The target is large ribosomal subunit protein bL27 from the Patescibacteria group.

Target sequence: MAHKKAGGSTTLGRESESKRLGVKLQDGQYAKVGAILIRQRGTKYHPGLNVKKGKDDTLFSTIAGFVKFTTKKLLKFNGQLKDSKIVNVLPTAPIKK

Starting nanobody, numbered sequentially along the chain like the target: QVQLVESGGGLVQAGGSLRLSCVVSGSYSSNYAMGWYRQAPGKQRELVAAIFSDGDKAYVDSVKGRFTISKDNAKKTVYLQMNSLKPEDTADYFCNLPDLDNPSDGVWGQGTQVTVSS

Predicted complex (target, then binder):
Amino acid sequence: MAHKKAGGSTTLGRESESKRLGVKLQDGQYAKVGAILIRQRGTKYHPGLNVKKGKDDTLFSTIAGFVKFTTKKLLKFNGQLKDSKIVNVLPTAPIKK
Amino acid sequence: QVQLVESGGGLVQAGGSLRLSCVVSGSYSSNYAMGWYRQAPGKQRELVAAIFSDGDKAYVDSVKGRFTISKDNAKKTVYLQMNSLKPEDTADYFCNLPDLDNPSDGVWGQGTQVTVSS
């Protein structure tokens, strides 16, 4: 009944899986509310529409919808434009025109 | 810096049409997306339509087939054509340029009220 109070939690393997960084949902895939889109250290990918960044730089969806990656050019410290990757979640799949 | 001005709202009967405009002043050409949002009384602001720099568009299900987002880069204007309007479409409509670091704090316009009477 009180077996949960044992202090034998010296196994540290729980956090080793969080080192599997990367894109978790690809462009066009469906995300549920709160779905993890990207695990990263730093902001290689930026949060776009309906996406938020957590304290550990993880990007997650705030709605259920379809993942869309986009690129925006940003002015960097050297005065050069560099492509920045943005992940969005859309309520319906994008319509190409 | 960037400023957004919405216009085109008003009172319309159900089944009618309105065209919203969002004029962008400043540096628009490098933006990856523009969104139209709406907020009805007592509800949270929701994305209604988005247009991306690659020409892709997205809509919320409740407006798909009735609303069309478009842009005119020469006029730096984004439009929302709203057809077959329903009372449920009554809301304040806002255009938005998302901020990369904080999308909810991106550039917003003042809003334009759309009221659809039954």

Nothing was measured in the laboratory, so all structures and outcomes are computed predictions.

The first mutant carries K57R, Y59P and L100F, and is predicted to underperform the starting design in binding the target. It has no reliable pose. In the starting binder, CDR2 residues Lys57 and Tyr59 make backbone hydrogen bonds to the target's Ile95 and Thr92, while Leu100 in CDR3 rests against the target's His46, Lys72, Leu74 and Ile86. Proline lacks an amide hydrogen and restricts the backbone, so it may disturb the CDR2 pairing, although the other mutations could also contribute. The starting design remains the current lead.

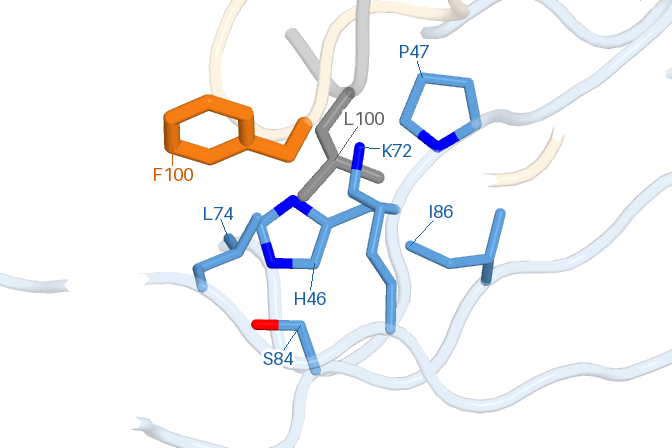
L100F near the target's His46, Lys72, Leu74 and Ile86, with the old side chain in gray, the new one in orange and target residues in blue. Each close-up shows one of several predicted models, with close polar atoms joined by dashes; the text counts only contacts that most of the models share.

One would expect the Y32L, K57T and Y59F mutant to bind far more tightly than the current lead. In CDR1, Tyr32 lies against the target's Thr70, Lys72 and Ile86, whereas the smaller leucine reaches only Lys72. Thr57 and Phe59 preserve the backbone bonds of their predecessors. Elsewhere in the binder, framework Tyr37 gains a hydrogen bond to the backbone of target Asn50, and Asp56 gains one to that of target Lys97. Removing bulk may let the binder settle more favorably, though no single mutation can be credited. This mutant becomes the current lead.

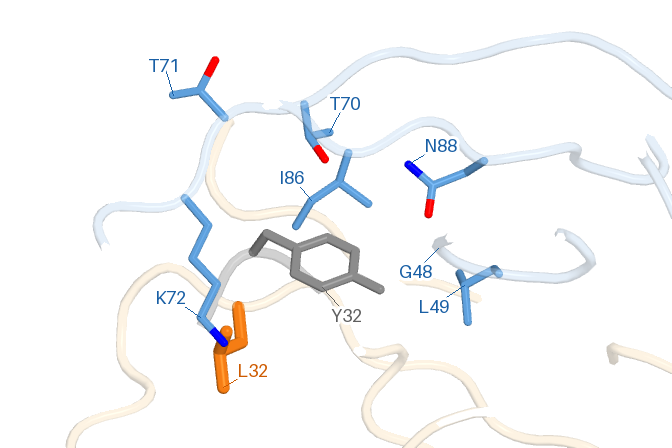
Y32L beside the target's Thr70, Lys72 and Ile86.

With T57I, D99E and D105G, predicted binding improves. Ile57 keeps the backbone pairing with target Ile95 and adds side-chain packing against Ile95 and Lys97, which suits a hydrophobic residue beside an isoleucine and the aliphatic stem of a lysine. In CDR3, Asp99 and Asp105 only graze the target, and their replacements make no lasting contact. The binder's Gly55 now pairs with the backbone of target Lys97, while Asp56 loses its bond there and Phe59 leaves target Ile95. The gain may come from this rearranged CDR2 contact, and all three mutations are carried forward.

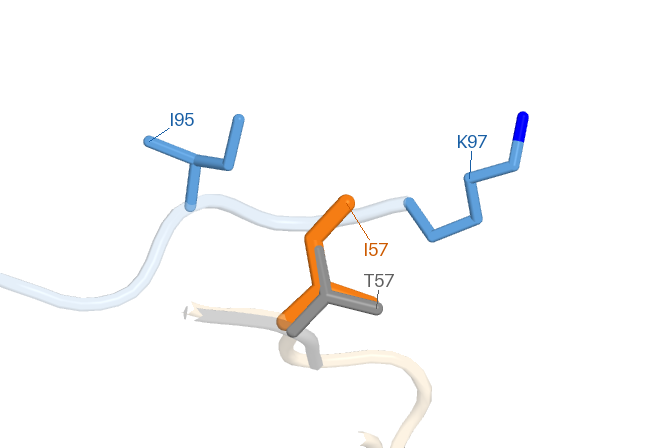
T57I beside the target's Ile95 and Lys97.

The next mutant carries Y28I, L32Y and E99D, and is predicted to fall far short of the current lead. Ile28 in CDR1 merely brushes target Lys72, and Asp99 brushes target Pro47, where neither predecessor has a steady contact. Tyr32 regains its packing on the target's Thr70, Lys72 and Ile86, so the contacts alone do not explain the loss. A side chain can evidently touch more of the target without the design benefiting. The mutations are discarded.

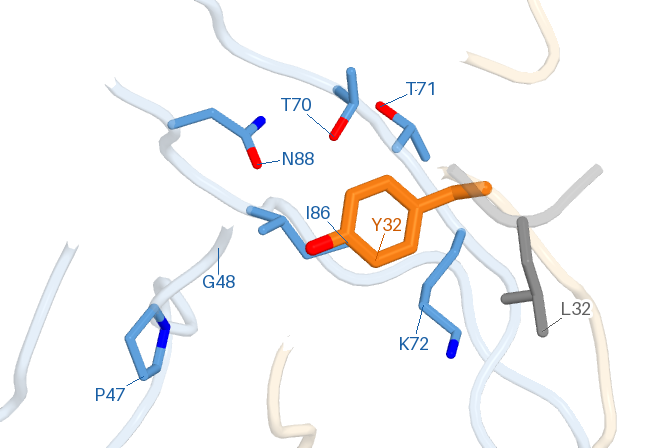
L32Y beside the target's Thr70, Lys72 and Ile86.

The D54R, A58T and P98R mutant is expected to bind far more weakly than the current lead, and is set aside. The model cannot place it with confidence. In the lead, Asp54 of CDR2 forms a salt bridge with target Lys68, Ala58 sits against target Leu90, and Pro98 of CDR3 lies on the target's Gly48 and Leu49. Arginine at 54 would set a positive charge against a lysine, while the other mutations put larger, more polar groups at nonpolar contacts. Any of these could be responsible.

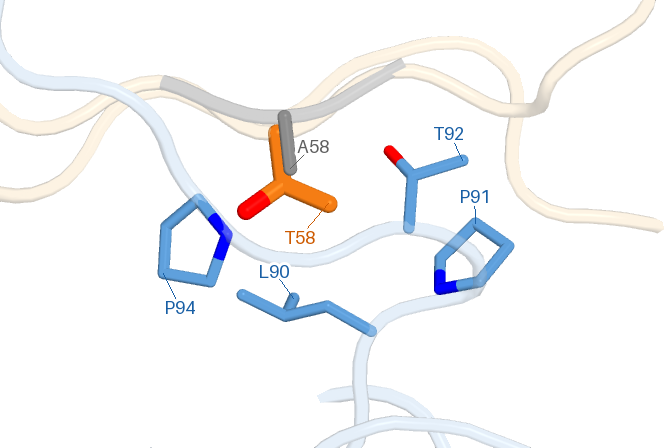
A58T, laid onto the earlier design's pose, near the target's Leu90 and Pro91.

When L32Y, D56T and F59Y are combined, predicted binding gets much worse. Thr56 still touches the target's Lys68 and Pro94, but, being uncharged, it cannot keep the salt bridges that Asp56 makes with target Lys68 and Lys96. Tyr32 adds packing on target Ile86, and Tyr59 on target Ile95, yet the binder's Tyr37 loses its hold on the target's Leu49 and Asn50. The lost charge is a plausible cause, and the return of Tyr32 again accompanies a large decline. The current lead is retained.

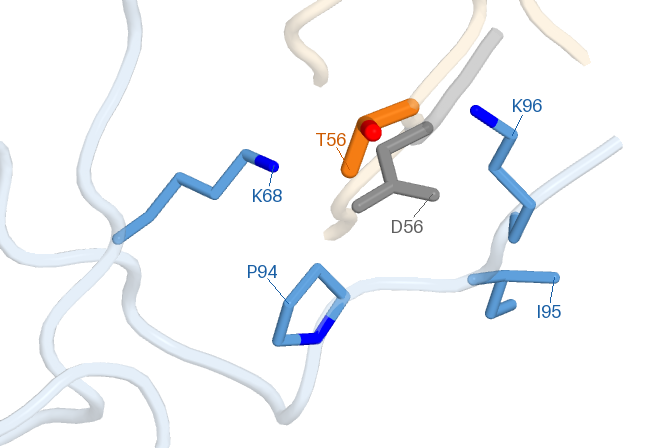
D56T among the target's Lys68, Pro94 and Lys96.

A mutant bearing A50V, I57V and D101N is predicted to underperform the current lead by a wide margin. Ala50 of CDR2 scarcely reaches the target's Leu49 and Leu90, whereas valine presses on Leu49. Val57 keeps its contacts with target Ile95 but no longer reaches Lys97, and Asn101 in CDR3 lies against target His46 without the aspartate's hydrogen bond. The binder's Tyr37 again parts from target Leu49 and Asn50, perhaps because added bulk at 50 holds this surface away. None of the mutations is kept.

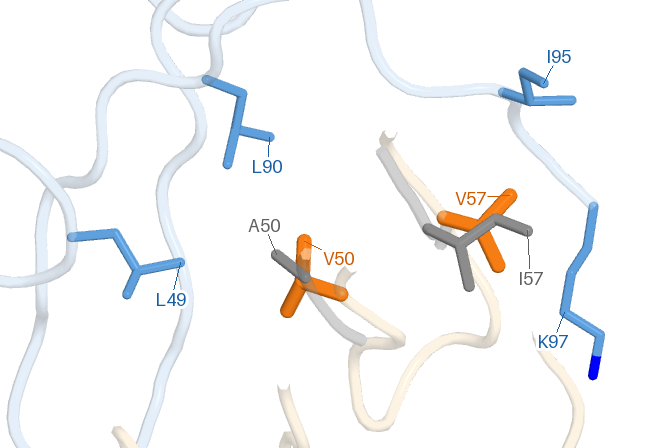
I57V and A50V with the target's Leu49, Leu90, Ile95 and Lys97.

One would expect the A50F and G55E mutant to bind much more weakly than the current lead. Phe50 packs against target Leu49, and Glu55 trades the glycine's backbone bond with target Lys97 for a salt bridge to that residue. Both look attractive locally, and the binder's Phe59 and Asp61 also gain contacts. However, Leu32 leaves target Lys72, and Tyr37 loses its packing on target Leu49 and its bond to the Asn50 backbone. As with valine, a larger residue at 50 may displace a better contact than it supplies. The lead is unchanged.

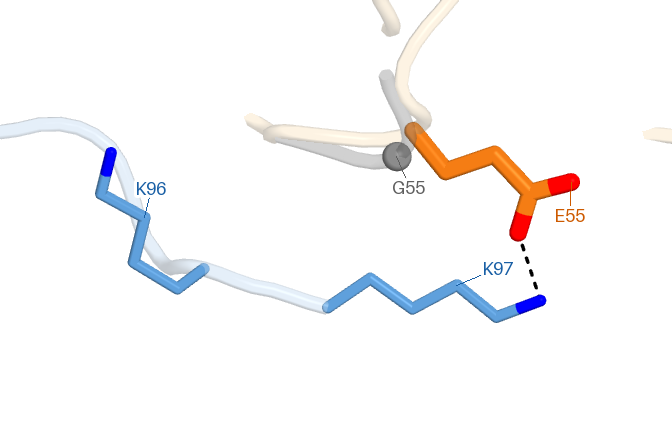
G55E beside the target's Lys96 and Lys97.

With A50W, D56Y and L100A, predicted binding drops sharply. No dependable pose emerges. Tryptophan enlarges position 50 still further, and tyrosine removes the charge with which Asp56 engages the target's Lys68 and Lys96. Leu100 only skims target Lys72 in the current lead, so its truncation seems the least likely cause. This mutant is not carried forward.

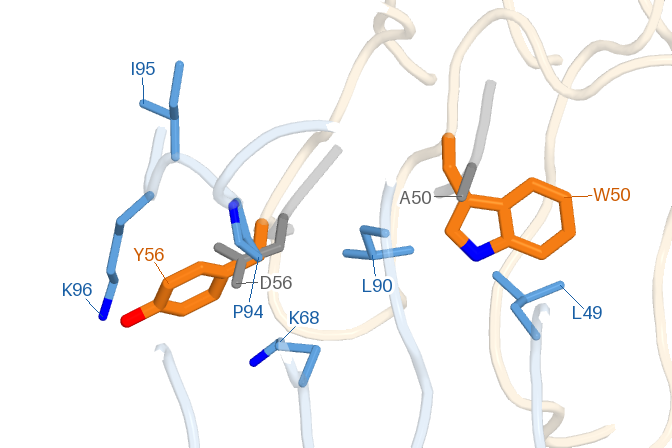
D56Y and A50W near the target's Leu49, Lys68, Leu90 and Lys96.

The following mutant carries G55E and F59L, and is predicted to fall well below the current lead, which stays in place. Leu59 preserves the backbone bond to target Thr92. Glu55 again loses the backbone pairing with target Lys97, this time lying against it without a salt bridge. Its neighbors loosen too: Asp56 leaves target Pro94, and Ile57 no longer packs on target Ile95 and Lys97. Glycine may permit a turn conformation that glutamate disfavors, which would fit both G55E mutants, although neither isolates it.

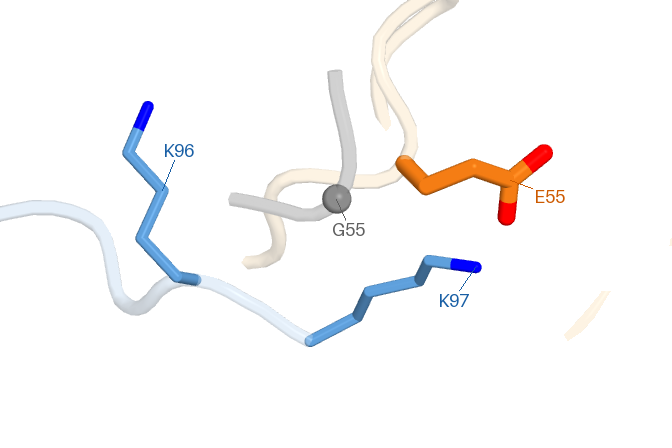
G55E with the target's Lys96 and Lys97.

The I57L and N96K mutant is expected to bind more tightly than the current lead. Leu57 retains the backbone pairing with target Ile95 but gives up the isoleucine's side-chain packing, and the binder's Phe59 comes back onto Ile95. At the base of CDR3, the new Lys96 lightly touches the target's Gly48 and Leu49, where asparagine brushes only Leu49. The binder also loses the Leu32 contact with target Lys72 and the Gly55 bond to target Lys97, so that bond is apparently dispensable. These contacts do not readily explain the improvement. Both mutations enter the current lead.

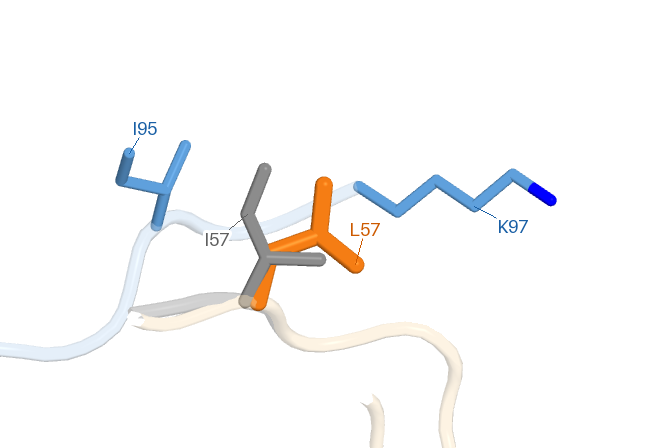
I57L beside the target's Ile95 and Lys97.

When it comes to Y28S, N31L and F59I, predicted binding stays about where it was. Ser28 and Leu31 make no steady contact, and the backbone bond between Asn31 and target Lys72 disappears. Ile59 only grazes target Thr92, giving up the hydrogen bond there and the packing on Ile95. Meanwhile the binder's Ser30 and Leu32 move onto target Lys72, and Leu32 onto Ile86, as Glu99 stops packing on both. This patch seems to accept alternative partners, which may offset the losses. The current lead is kept.

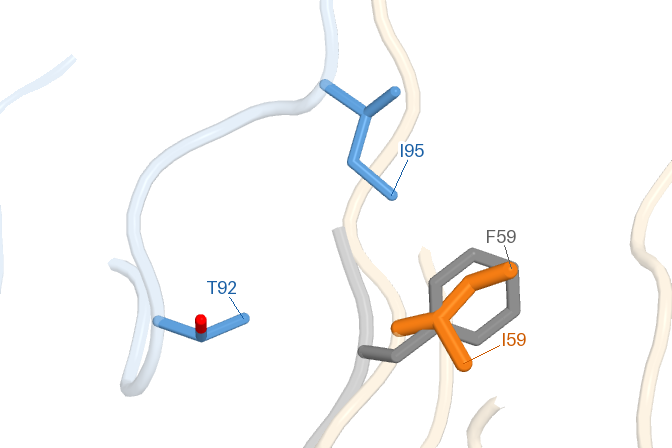
F59I near the target's Thr92 and Ile95.

A mutant with Y28Q, D56W and P98L is predicted to perform far worse than the current lead and is dropped. Its pose is too uncertain to interpret. Tyr28 has only a glancing contact with target Lys72, but the other sites are closely engaged. Tryptophan puts a large neutral ring where Asp56 bridges the target's Lys68 and Lys96, and leucine replaces the compact, rigid Pro98 over target Gly48 and Leu49. Either could plausibly disrupt the fit.

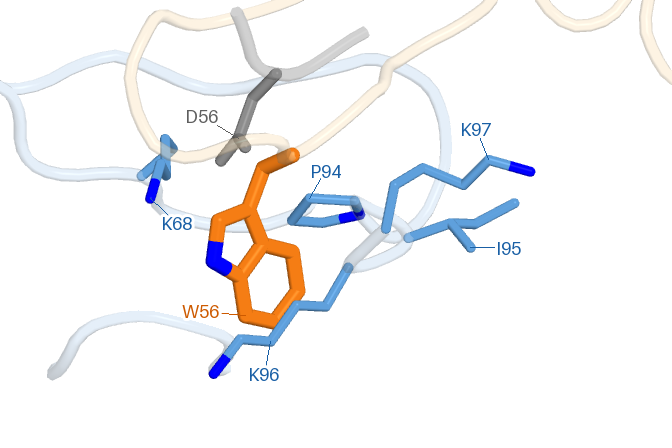
D56W among the target's Lys68, Pro94 and Lys96.

One would expect the Y28I, F59Y and S104D mutant to bind about as tightly as the current lead. Tyr59 reproduces the phenylalanine's backbone bond to target Thr92 and its packing on Ile95, suggesting that the hydroxyl matters little. Ile28 loses a marginal contact with target Lys72, and Asp104 in CDR3 gains an equally marginal one with target Pro47. The mutations are not adopted, but their tolerance here points toward other causes for the earlier declines involving Y28I or F59Y.

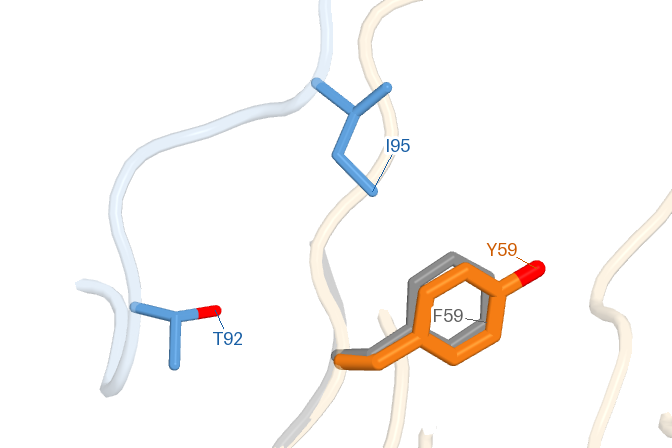
F59Y beside the target's Thr92 and Ile95.

With S29Y, D56E and E99F, predicted binding becomes much weaker. Tyr29 in CDR1 makes no stable contact. Glu56 keeps the salt bridge to target Lys68 but loses the one to Lys96, suggesting that side-chain length matters as well as charge. In the current lead, Glu99 packs on the target's Lys72 and Ile86 and forms a salt bridge with Lys72, whereas phenylalanine lies on His46 and Leu74 instead. Charge pairing is thus lost at both sites, and their shares cannot be separated. The mutant is discarded.

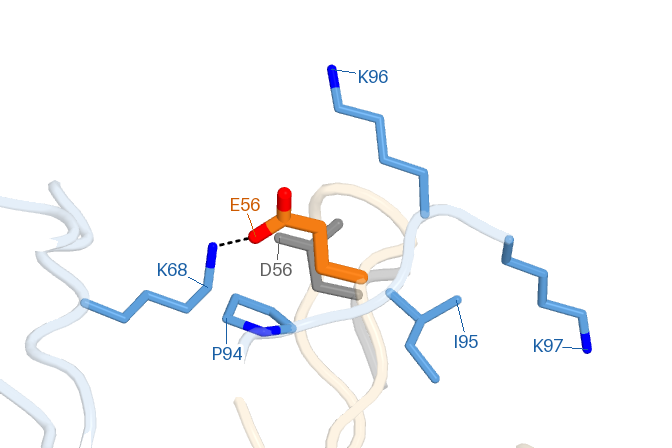
D56E among the target's Lys68, Pro94 and Lys96.

Another mutant carries F52S, D56E and L57I, and is predicted to lag far behind the current lead. It cannot be positioned reliably. Phe52 in CDR2 normally spans the target's Leu49, Lys68, Thr70, Asn88 and Leu90, a largely β-sheet surface that serine is too small to cover. Isoleucine at 57 has already served in an earlier lead, so the missing ring and the lengthened acid at 56 are the likelier causes. Nothing is carried forward.

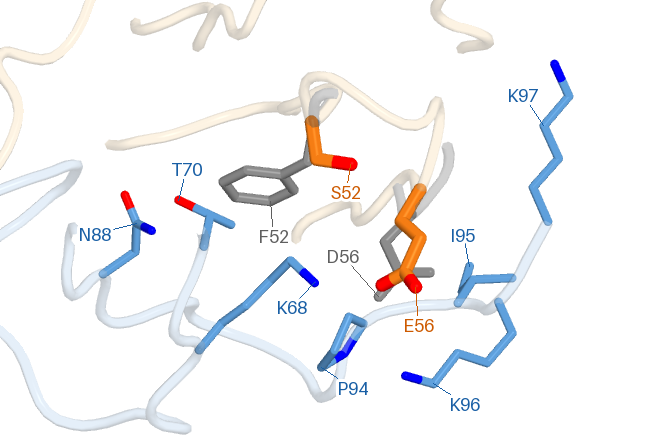
D56E and F52S, laid onto the earlier design's pose, near the target's Lys68, Thr70, Asn88 and Lys96.

The D54L and P98I mutant is expected to bind far less tightly than the current lead, which is retained. Again, no trustworthy pose is found. Leucine cannot replace the salt bridge from Asp54 to target Lys68, and isoleucine lacks the ring with which Pro98 constrains CDR3 over the target's Gly48 and Leu49. Hydrophobic character alone appears insufficient for this pair of positions, though either mutation could account for the loss.

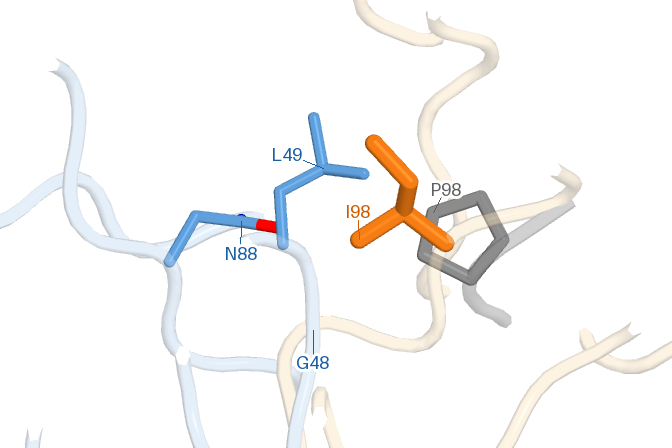
P98I, laid onto the earlier design's pose, near the target's Gly48 and Leu49.

When Y28I is paired with F52W, predicted binding deteriorates greatly. The model offers no credible pose. Since Y28I is tolerated in another mutant of the same lead, F52W is the probable cause. The larger indole may not fit where Phe52 lies among the target's Leu49, Lys68, Thr70, Asn88 and Leu90. Together with the serine mutant, this suggests a site selective for size and shape. The current lead stands.

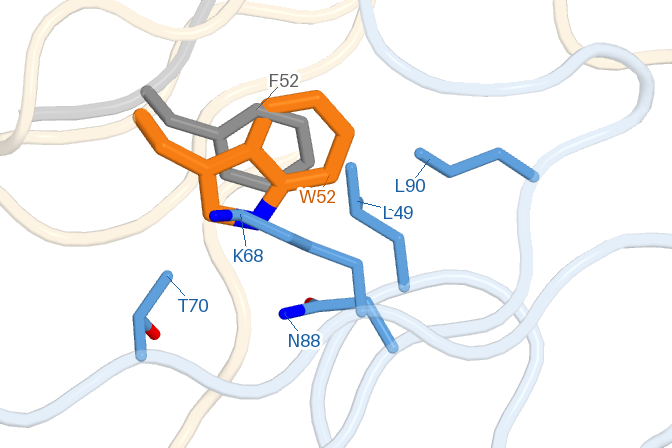
F52W among the target's Leu49, Lys68, Thr70, Asn88 and Leu90.

The mutant carrying D56N, L57N and D101E is predicted to underperform the current lead severely, and is not kept. Its placement is also unresolved. Asn56 resembles aspartate in shape but lacks the charge for salt bridges with the target's Lys68 and Lys96. Asn57 could in principle keep the backbone pairing with target Ile95, and Glu101 lengthens a residue that rests on target His46. The lost charge is a reasonable explanation, though it is not tested alone.

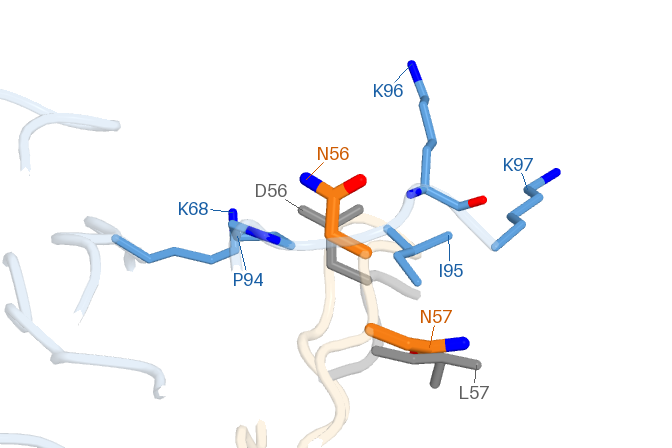
D56N and L57N near the target's Lys68, Ile95 and Lys96.

The best design overall is the lead established by I57L and N96K. It differs from the start by Y32L, K57L, Y59F, N96K, D99E and D105G, has a confidently modelled interface, and is predicted to bind far better.

Final sequence: QVQLVESGGGLVQAGGSLRLSCVVSGSYSSNLAMGWYRQAPGKQRELVAAIFSDGDLAFVDSVKGRFTISKDNAKKTVYLQMNSLKPEDTADYFCKLPELDNPSGGVWGQGTQVTVSS

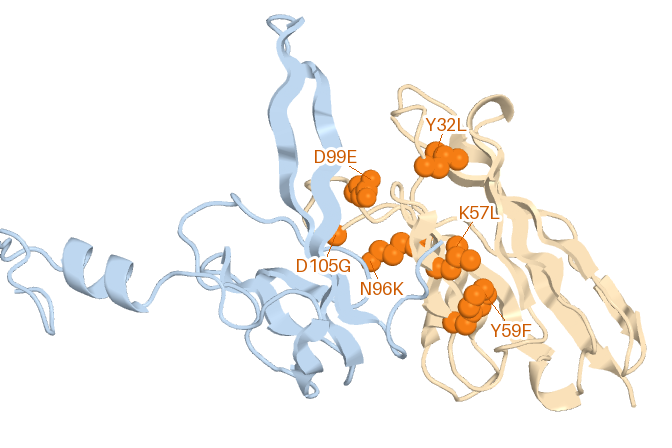
The whole final complex, with the target in pale blue, the binder in pale orange and the side chains that differ from the start as orange spheres.

Against this target, the predictions favor an interface centered on CDR2. Phenylalanine at binder position 52 covers the surface around target Leu49 and Leu90, and aspartates at 54 and 56 meet target Lys68, with Asp56 also reaching Lys96. Positions 57 and 59 contribute backbone bonds to target Ile95 and Thr92. Leucine features at 57 in the best design, and either phenylalanine or tyrosine suits 59. Small residues appear preferable at 50, 55 and 58. Around this core, framework Tyr37, Leu47 and Val60 contact the target's Leu49, Asn50 and Pro91. In CDR3, Pro98 covers target Gly48 and Leu49, Glu99 pairs with Lys72, and Asp101 rests on His46. Positions 28 and 104 appear permissive.

The predictions disfavor replacing either CDR2 aspartate, even with glutamate at 56, resizing Phe52, enlarging Ala50, placing glutamate at 55, replacing Pro98 or restoring tyrosine at 32. Because every mutant combines several mutations, these preferences remain inferences from recurring patterns.